Shaping a minibinder against a retinoic acid-binding protein

An isoleucine on a helix of the target sits at the centre of this site, with serines nearby and a loop bearing two valines alongside. The target is cellular retinoic acid-binding protein 2-like isoform X2 from Lineus longissimus, and the binder is a 64-residue minibinder. Structures and outcomes alike are computed, not measured in an assay.

The target sequence is MPVNLSGTWKPVSSENFEELGNKLGVSSIKISAAKGGEQAITQTGDNLEHVKVVTTAAVVFKKTSEYTVGVPFEDKDPADNVWKCNASWEGDSLVVNAECEKKNFKQVITRKMEGAEMVMTYELTAPDGNLKCTRRFQKKD

The starting binder is MSLEEKKKAYIKKLLKEAGEEMEKRRPQLKGLSSEEADIAEQFIRDELFPDMERRLKKWLEENQ

That isoleucine is target Ile29. The binder surrounds it with Ile11 and Leu15 from its first helix and Phe49, Met52, Glu53 and Leu56 from its second. Binder Met22 and Ile44 meet target Val59 and Val60 respectively, while binder Lys7 hydrogen-bonds to target Ser28. Every substitution is made in the binder, on the current lead, meaning the best design so far.

We begin on the first helix with Lys8Glu, Gly19Ala and Met22Phe. Lys8 has no lasting contact, Gly19 grazes both target valines, and Met22 rests on target Val59. The predicted affinity exceeds that of the starting design, so this becomes the current lead. Glu8 hydrogen-bonds to target Ser32, and Ala19 and Phe22 lie against target Val59. Alanine may also steady the helix, though no single substitution can take the credit.

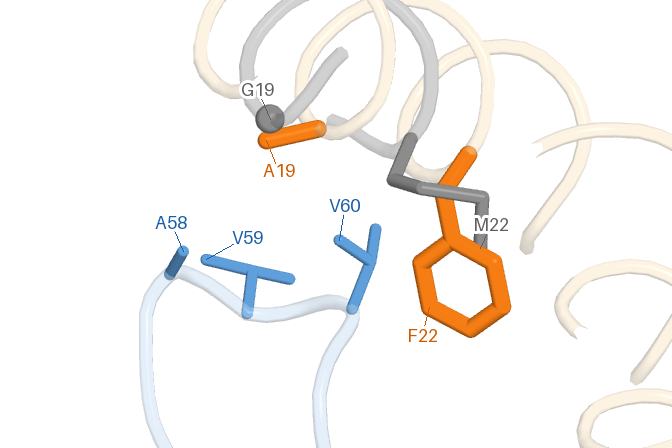
Gly19Ala and Met22Phe beside target Ala58, Val59 and Val60, with old side chains gray, new ones orange and target residues blue. Here and below, any dashes link polar atoms that lie close in one sampled model; the discussion ignores those that don't recur across predictions.

Next come Glu8Gln, Ile44Phe and Met52Ile, at residues touching target Ser32, Val60 and Ile29 respectively. This variant is predicted to bind less strongly than the current lead. The binder shifts: Ile52 still meets target Ile29, but Gln8 loses the serine bond and Phe44 leaves the valine. New contacts, including a salt bridge from binder Asp38 to target Lys62, apparently fail to compensate.

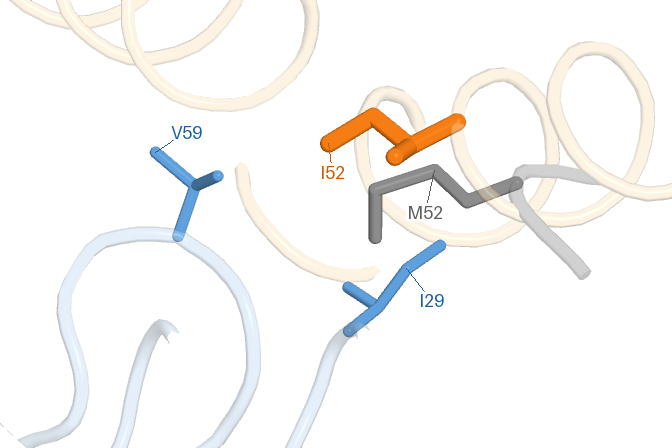
Met52Ile with target Ile29 and Val59.

Leu15Met alone changes a residue nestled against target Ile29, Ala33 and Ala58. Scoring it suggests poorer predicted binding. Methionine keeps only target Ala33, and binder Lys7 loses its hydrogen bond. Branched leucine probably fills this hollow better than a flexible, unbranched chain.

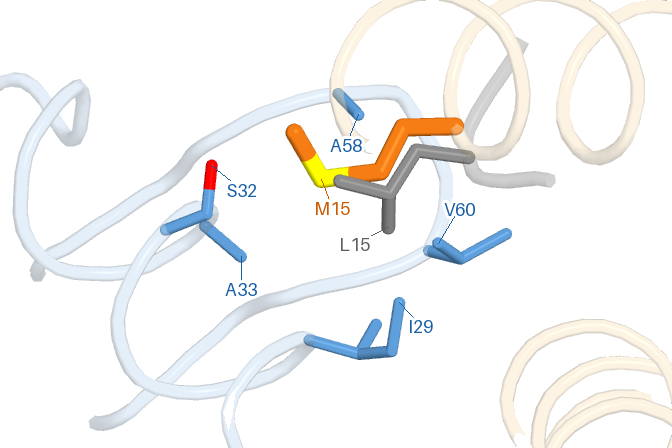
Leu15Met among target Ile29, Ala33 and Ala58.

Ala18Trp, Phe49Val and Met52Trp come together. Ala18 grazes target Val60, Phe49 spans target Ile29, Lys30 and Val60, and Met52 covers target Ile29. Carrying these, the binder is expected to attach far less firmly. It cannot be placed reliably, so crowding by the tryptophans and a gap left by valine are only guesses.

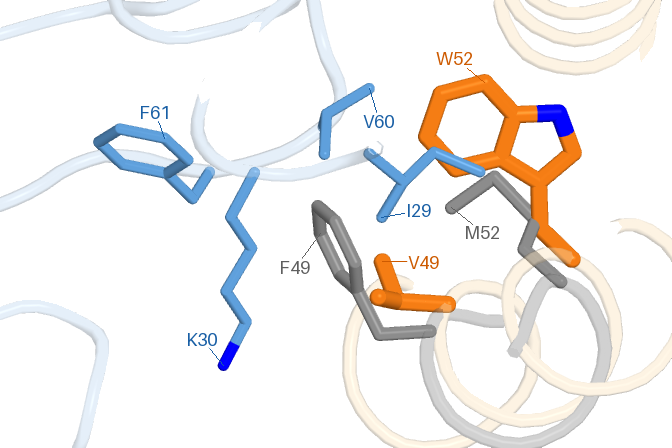
Phe49Val and Met52Trp with target Ile29, Lys30, Val60 and Phe61.

Ala18Phe alone enlarges that same alanine beside target Val60. Its modelled affinity roughly equals that of the current lead, which keeps alanine. The ring reaches both target valines, and binder Asp38 and Arg45 gain polar contacts, but binder Ala19 and Ile44 lose their valine contacts. Gains and losses seem to cancel.

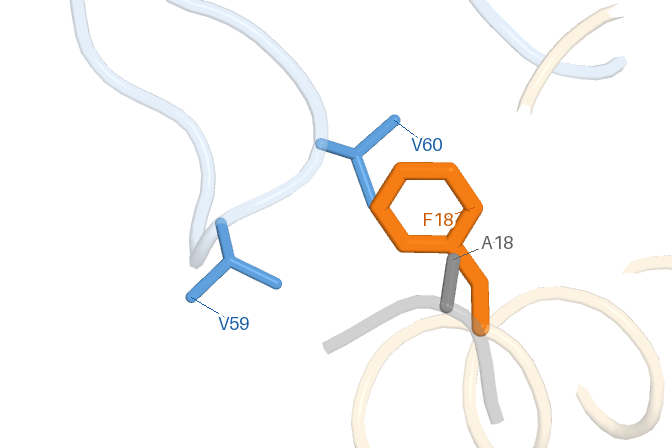
Ala18Phe beside target Val59 and Val60.

Now take Glu8Tyr, Met52Val and Leu56Ser. Glu8 bonds to target Ser32, and the other two rest on target Ile29. The variant is computed to bind far less strongly, with no dependable bound arrangement. Smaller side chains, one of them polar, may leave the target's isoleucine poorly covered.

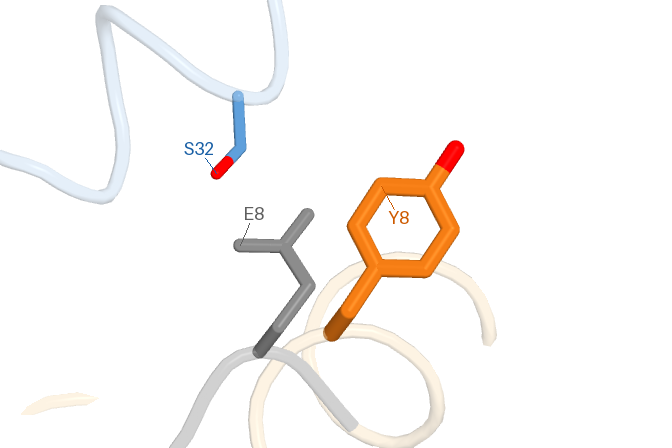
Glu8Tyr beside target Ser32.

Ile11Thr, Ala19Ile and Leu48Ile follow. Ile11 lies against target Ser28 and Ile29, Ala19 meets target Val59, and Leu48 brushes target Val60. The calculation suggests much poorer binding. Thr11 keeps its partners, but Ile19 and Ile48 make no lasting contact, and binder Glu8 loses its hydrogen bond. Threonine offers less nonpolar surface, and isoleucine may not fit where alanine does.

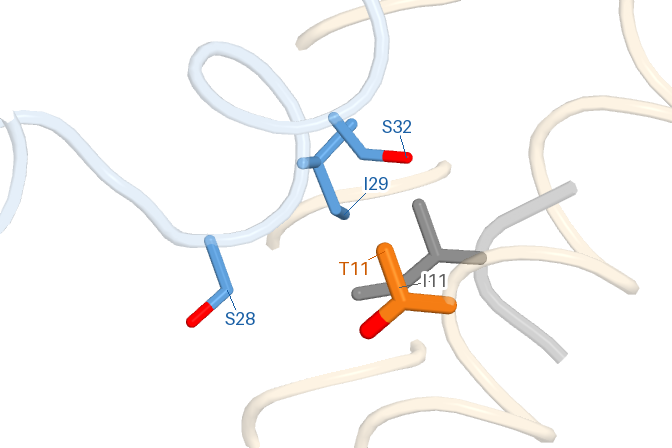
Ile11Thr with target Ser28, Ile29 and Ser32.

Consider Glu8Met, Lys12Gln and Lys58Glu. Glu8 bonds to target Ser32, Lys12 grazes it, and Lys58 is off the interface. With these, the binder is predicted to attach less firmly. Gln12 takes over the serine bond while Met8 only brushes that residue, so the relocated bond may be an imperfect replacement.

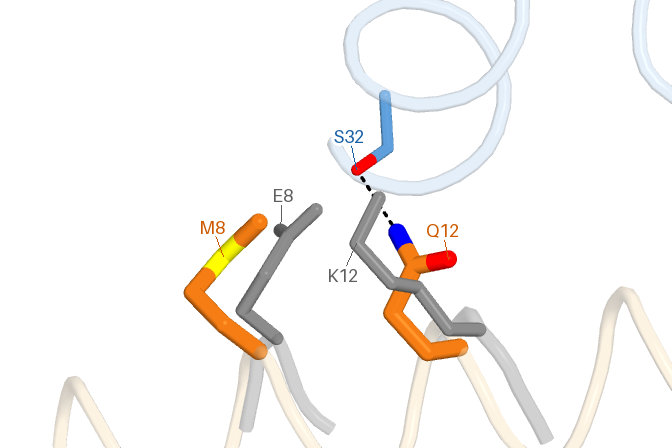
Glu8Met and Lys12Gln beside target Ser32.

Glu8Tyr, Leu48Ser and Phe49Asp alter the partner of target Ser32, a light contact with target Val60, and the ring bridging the target's helix and loop. The predicted affinity trails far behind that of the current lead. No trustworthy complex emerges, but burying a charged aspartate between target Ile29 and Val60 would plausibly be costly.

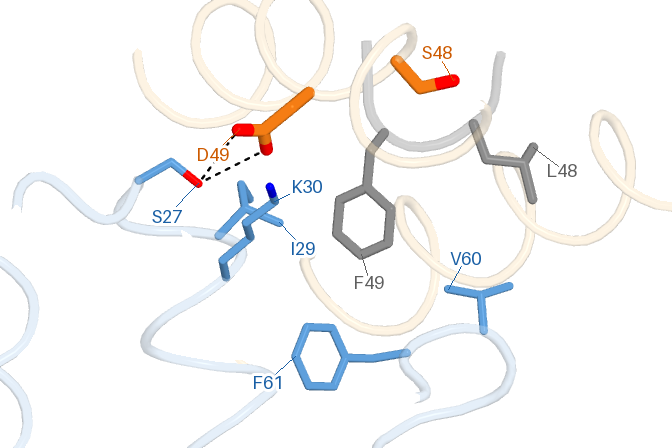
Phe49Asp and Leu48Ser with target Ile29, Lys30 and Val60.

In Glu8Arg, Leu14Lys and Leu56Thr, the glutamate being replaced bonds to target Ser32, while Leu14 skims target Ile29 and Leu56 presses on it. This variant is expected to bind far less strongly. Its placement is uncertain; perhaps polar side chains erode the nonpolar rim around that isoleucine.

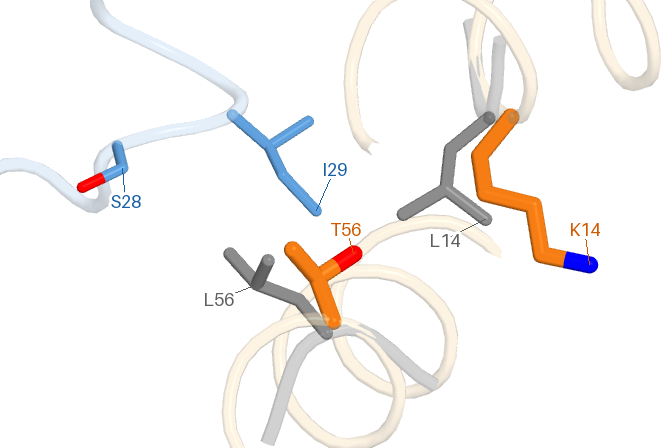
Leu56Thr and Leu14Lys, overlaid on the earlier design's pose, with target Ser28 and Ile29.

Phe49Met, Met52Tyr and Glu53Trp all change second-helix neighbours of target Ile29, and Glu53 also hydrogen-bonds to target Ser27. Scoring them suggests much poorer predicted binding. The new contacts cannot be read with confidence, though two larger rings could crowd the target's helix.

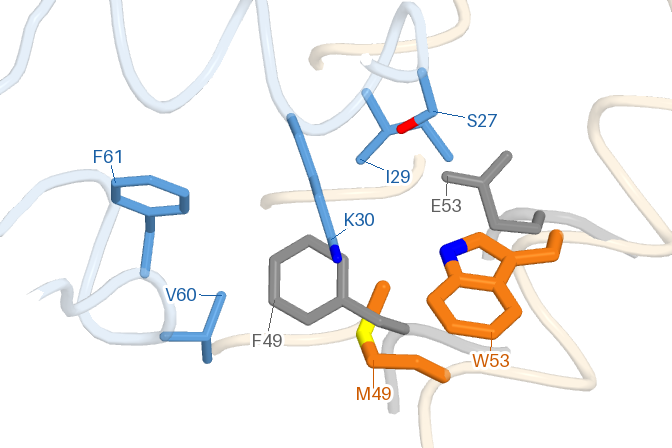
Phe49Met and Glu53Trp, overlaid on the earlier design's pose, with target Ser27, Ile29 and Val60.

Lys7Ala, Leu15Met and Glu53Ile replace the hydrogen-bond partners of target Ser28 and Ser27, along with the leucine against target Ala33. Carrying them, the binder is modelled as attaching far less firmly, without a reliable position. Leu15Met is unfavorable alone, and removing both polar side chains probably adds to the cost.

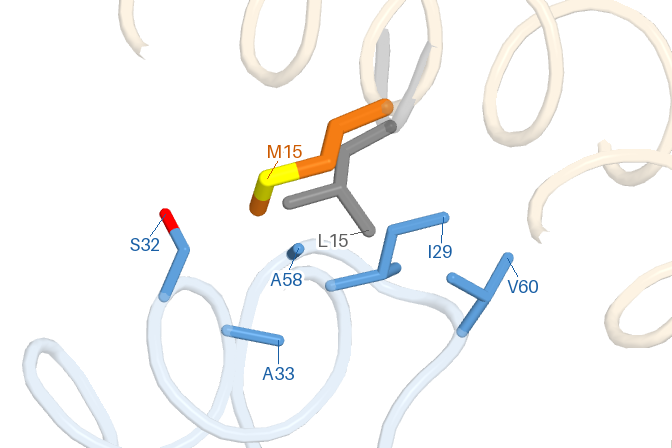
Leu15Met, overlaid on the earlier design's pose, with target Ile29, Ala33 and Ala58.

Pro27Lys changes a first-helix residue with no lasting target contact. The computed affinity exceeds that of the current lead, and Lys27 is carried forward. It stays off the interface too. Binder Arg45 gains contact with target Val59 and Phe61, while binder Leu15, Ala19 and Ile44 give up some packing. The contacts do not clearly explain the gain; removing proline may let the helix settle differently.

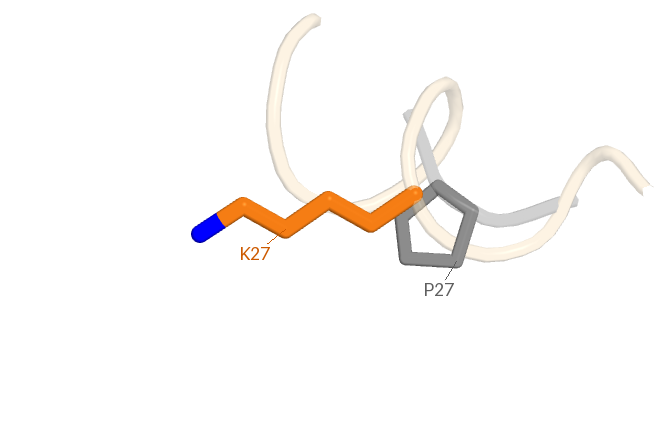
Pro27Lys, with the old binder overlaid on the new pose and no target residue near enough to draw.

Next are Ala18Leu, Phe22Tyr and Glu53Ser. Ala18 now grazes target Val59, Phe22 rests on it, and Glu53 engages target Ser27 and Ile29. The variant is predicted to bind far less strongly. Leu18 and Tyr22 reach target Val60, and Ser53 keeps the serine bond but loses the isoleucine. The binder shifts and drops its bonds to target Ser28 and Ser32, perhaps gaining the loop at the helix's expense.

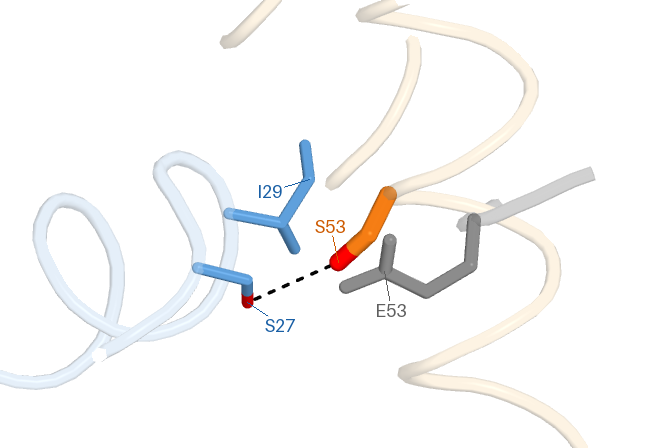
Glu53Ser beside target Ser27 and Ile29.

Ala18Ser, Glu23Arg and Ala40Gly involve one residue brushing target Val59, Ala18, and two without lasting contacts. The calculation suggests better binding, and all three enter the current lead. Ser18 skims target Val60, Gly40 stays off the interface, and Arg23 lies against target Val59. Arginine's long hydrocarbon stem may help cover that valine, though its effect is not isolated.

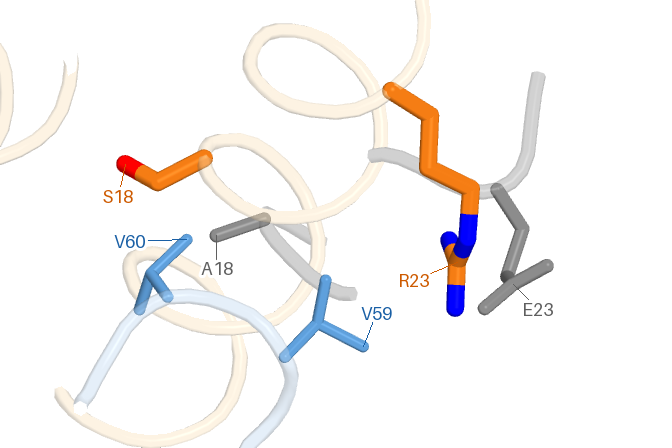
Ala18Ser and Glu23Arg beside target Val59 and Val60.

Lys13Phe, Lys24Arg and Gln28Gly change first-helix residues that make no steady contact with the target. With them, the binder is expected to attach far less firmly, and it has no convincing placement. Contacts offer no explanation; glycine or an exposed phenylalanine might disturb the binder's fold.

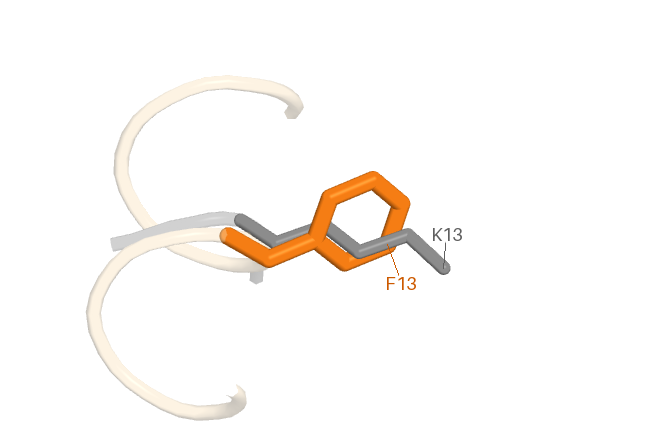
Lys13Phe, with no target residue near enough to draw.

Ile11Trp, Leu14Glu and Met52Asn take us back to target Ile29, which Ile11 and Met52 press against and Leu14 grazes. The predicted affinity falls far short of the current lead's. The bound geometry is unresolved, but added bulk and polarity could both spoil this nonpolar enclosure.

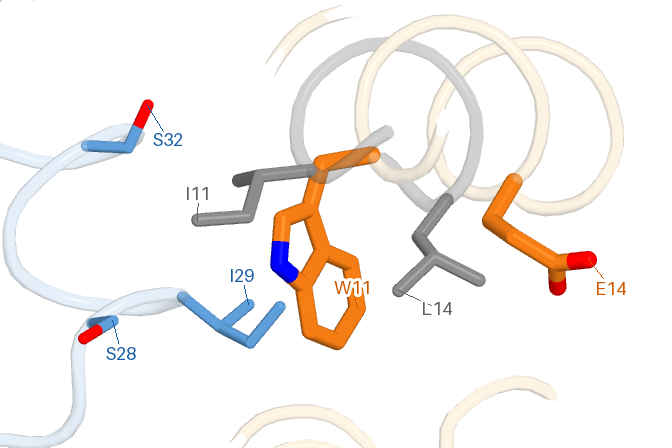
Ile11Trp and Leu14Glu, overlaid on the earlier design's pose, with target Ser28, Ile29 and Ser32.

Glu8Ile, Leu48Ile and Leu56Ala alter the bond to target Ser32, a glancing contact with target Val60, and packing on target Ile29. This variant is computed to bind far less strongly, with no dependable complex. Isoleucine's side chain cannot hydrogen-bond, and alanine is probably too short to replace leucine.

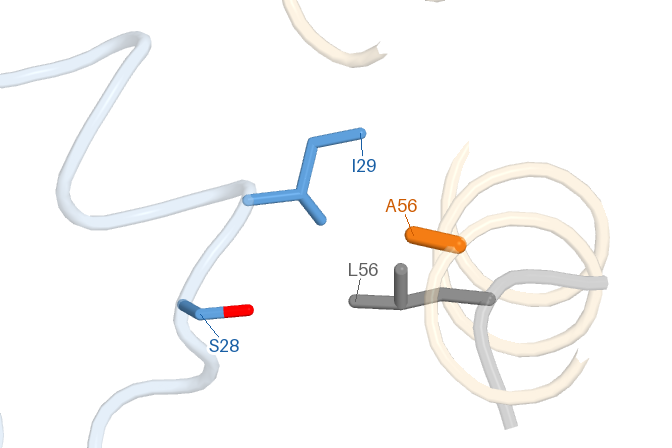
Leu56Ala beside target Ser28 and Ile29.

The best design overall carries Lys8Glu, Ala18Ser, Gly19Ala, Met22Phe, Glu23Arg, Pro27Lys and Ala40Gly. It is predicted to bind far better than the start, with a confidently modelled interface.

Its sequence is MSLEEKKEAYIKKLLKESAEEFRKRRKQLKGLSSEEADIGEQFIRDELFPDMERRLKKWLEENQ

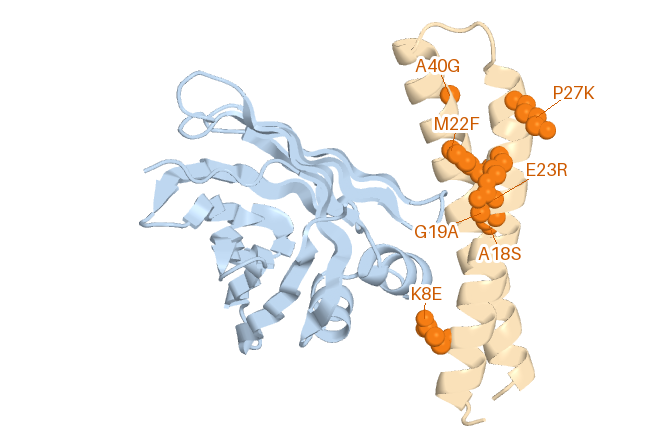
The whole final complex, with the target pale blue, the binder pale orange and side chains that differ from the start as orange spheres.

So what does this target want? The predictions favor enclosing target Ile29 with nonpolar binder residues: Ile11, Leu15, Phe49, Met52 and Leu56, with Phe49 also reaching the loop. At the edges, they favor binder Glu8 and Glu53 hydrogen-bonding to target Ser32 and Ser27. Against target Val59, the preferred binder offers a small Ala19, an aromatic Phe22 and a long Arg23, while its Arg45 bonds to the backbone of target Val60. Away from the interface, lysine is favored over proline at binder position 27.

The predictions argue against methionine at binder position 15, and against shrinking, greatly enlarging or adding polarity to the nonpolar residues around target Ile29, although that broader lesson rests on substitutions made in combination. Extra contact with the loop is not enough by itself: the favored designs cover it while keeping their hold on the target's helix.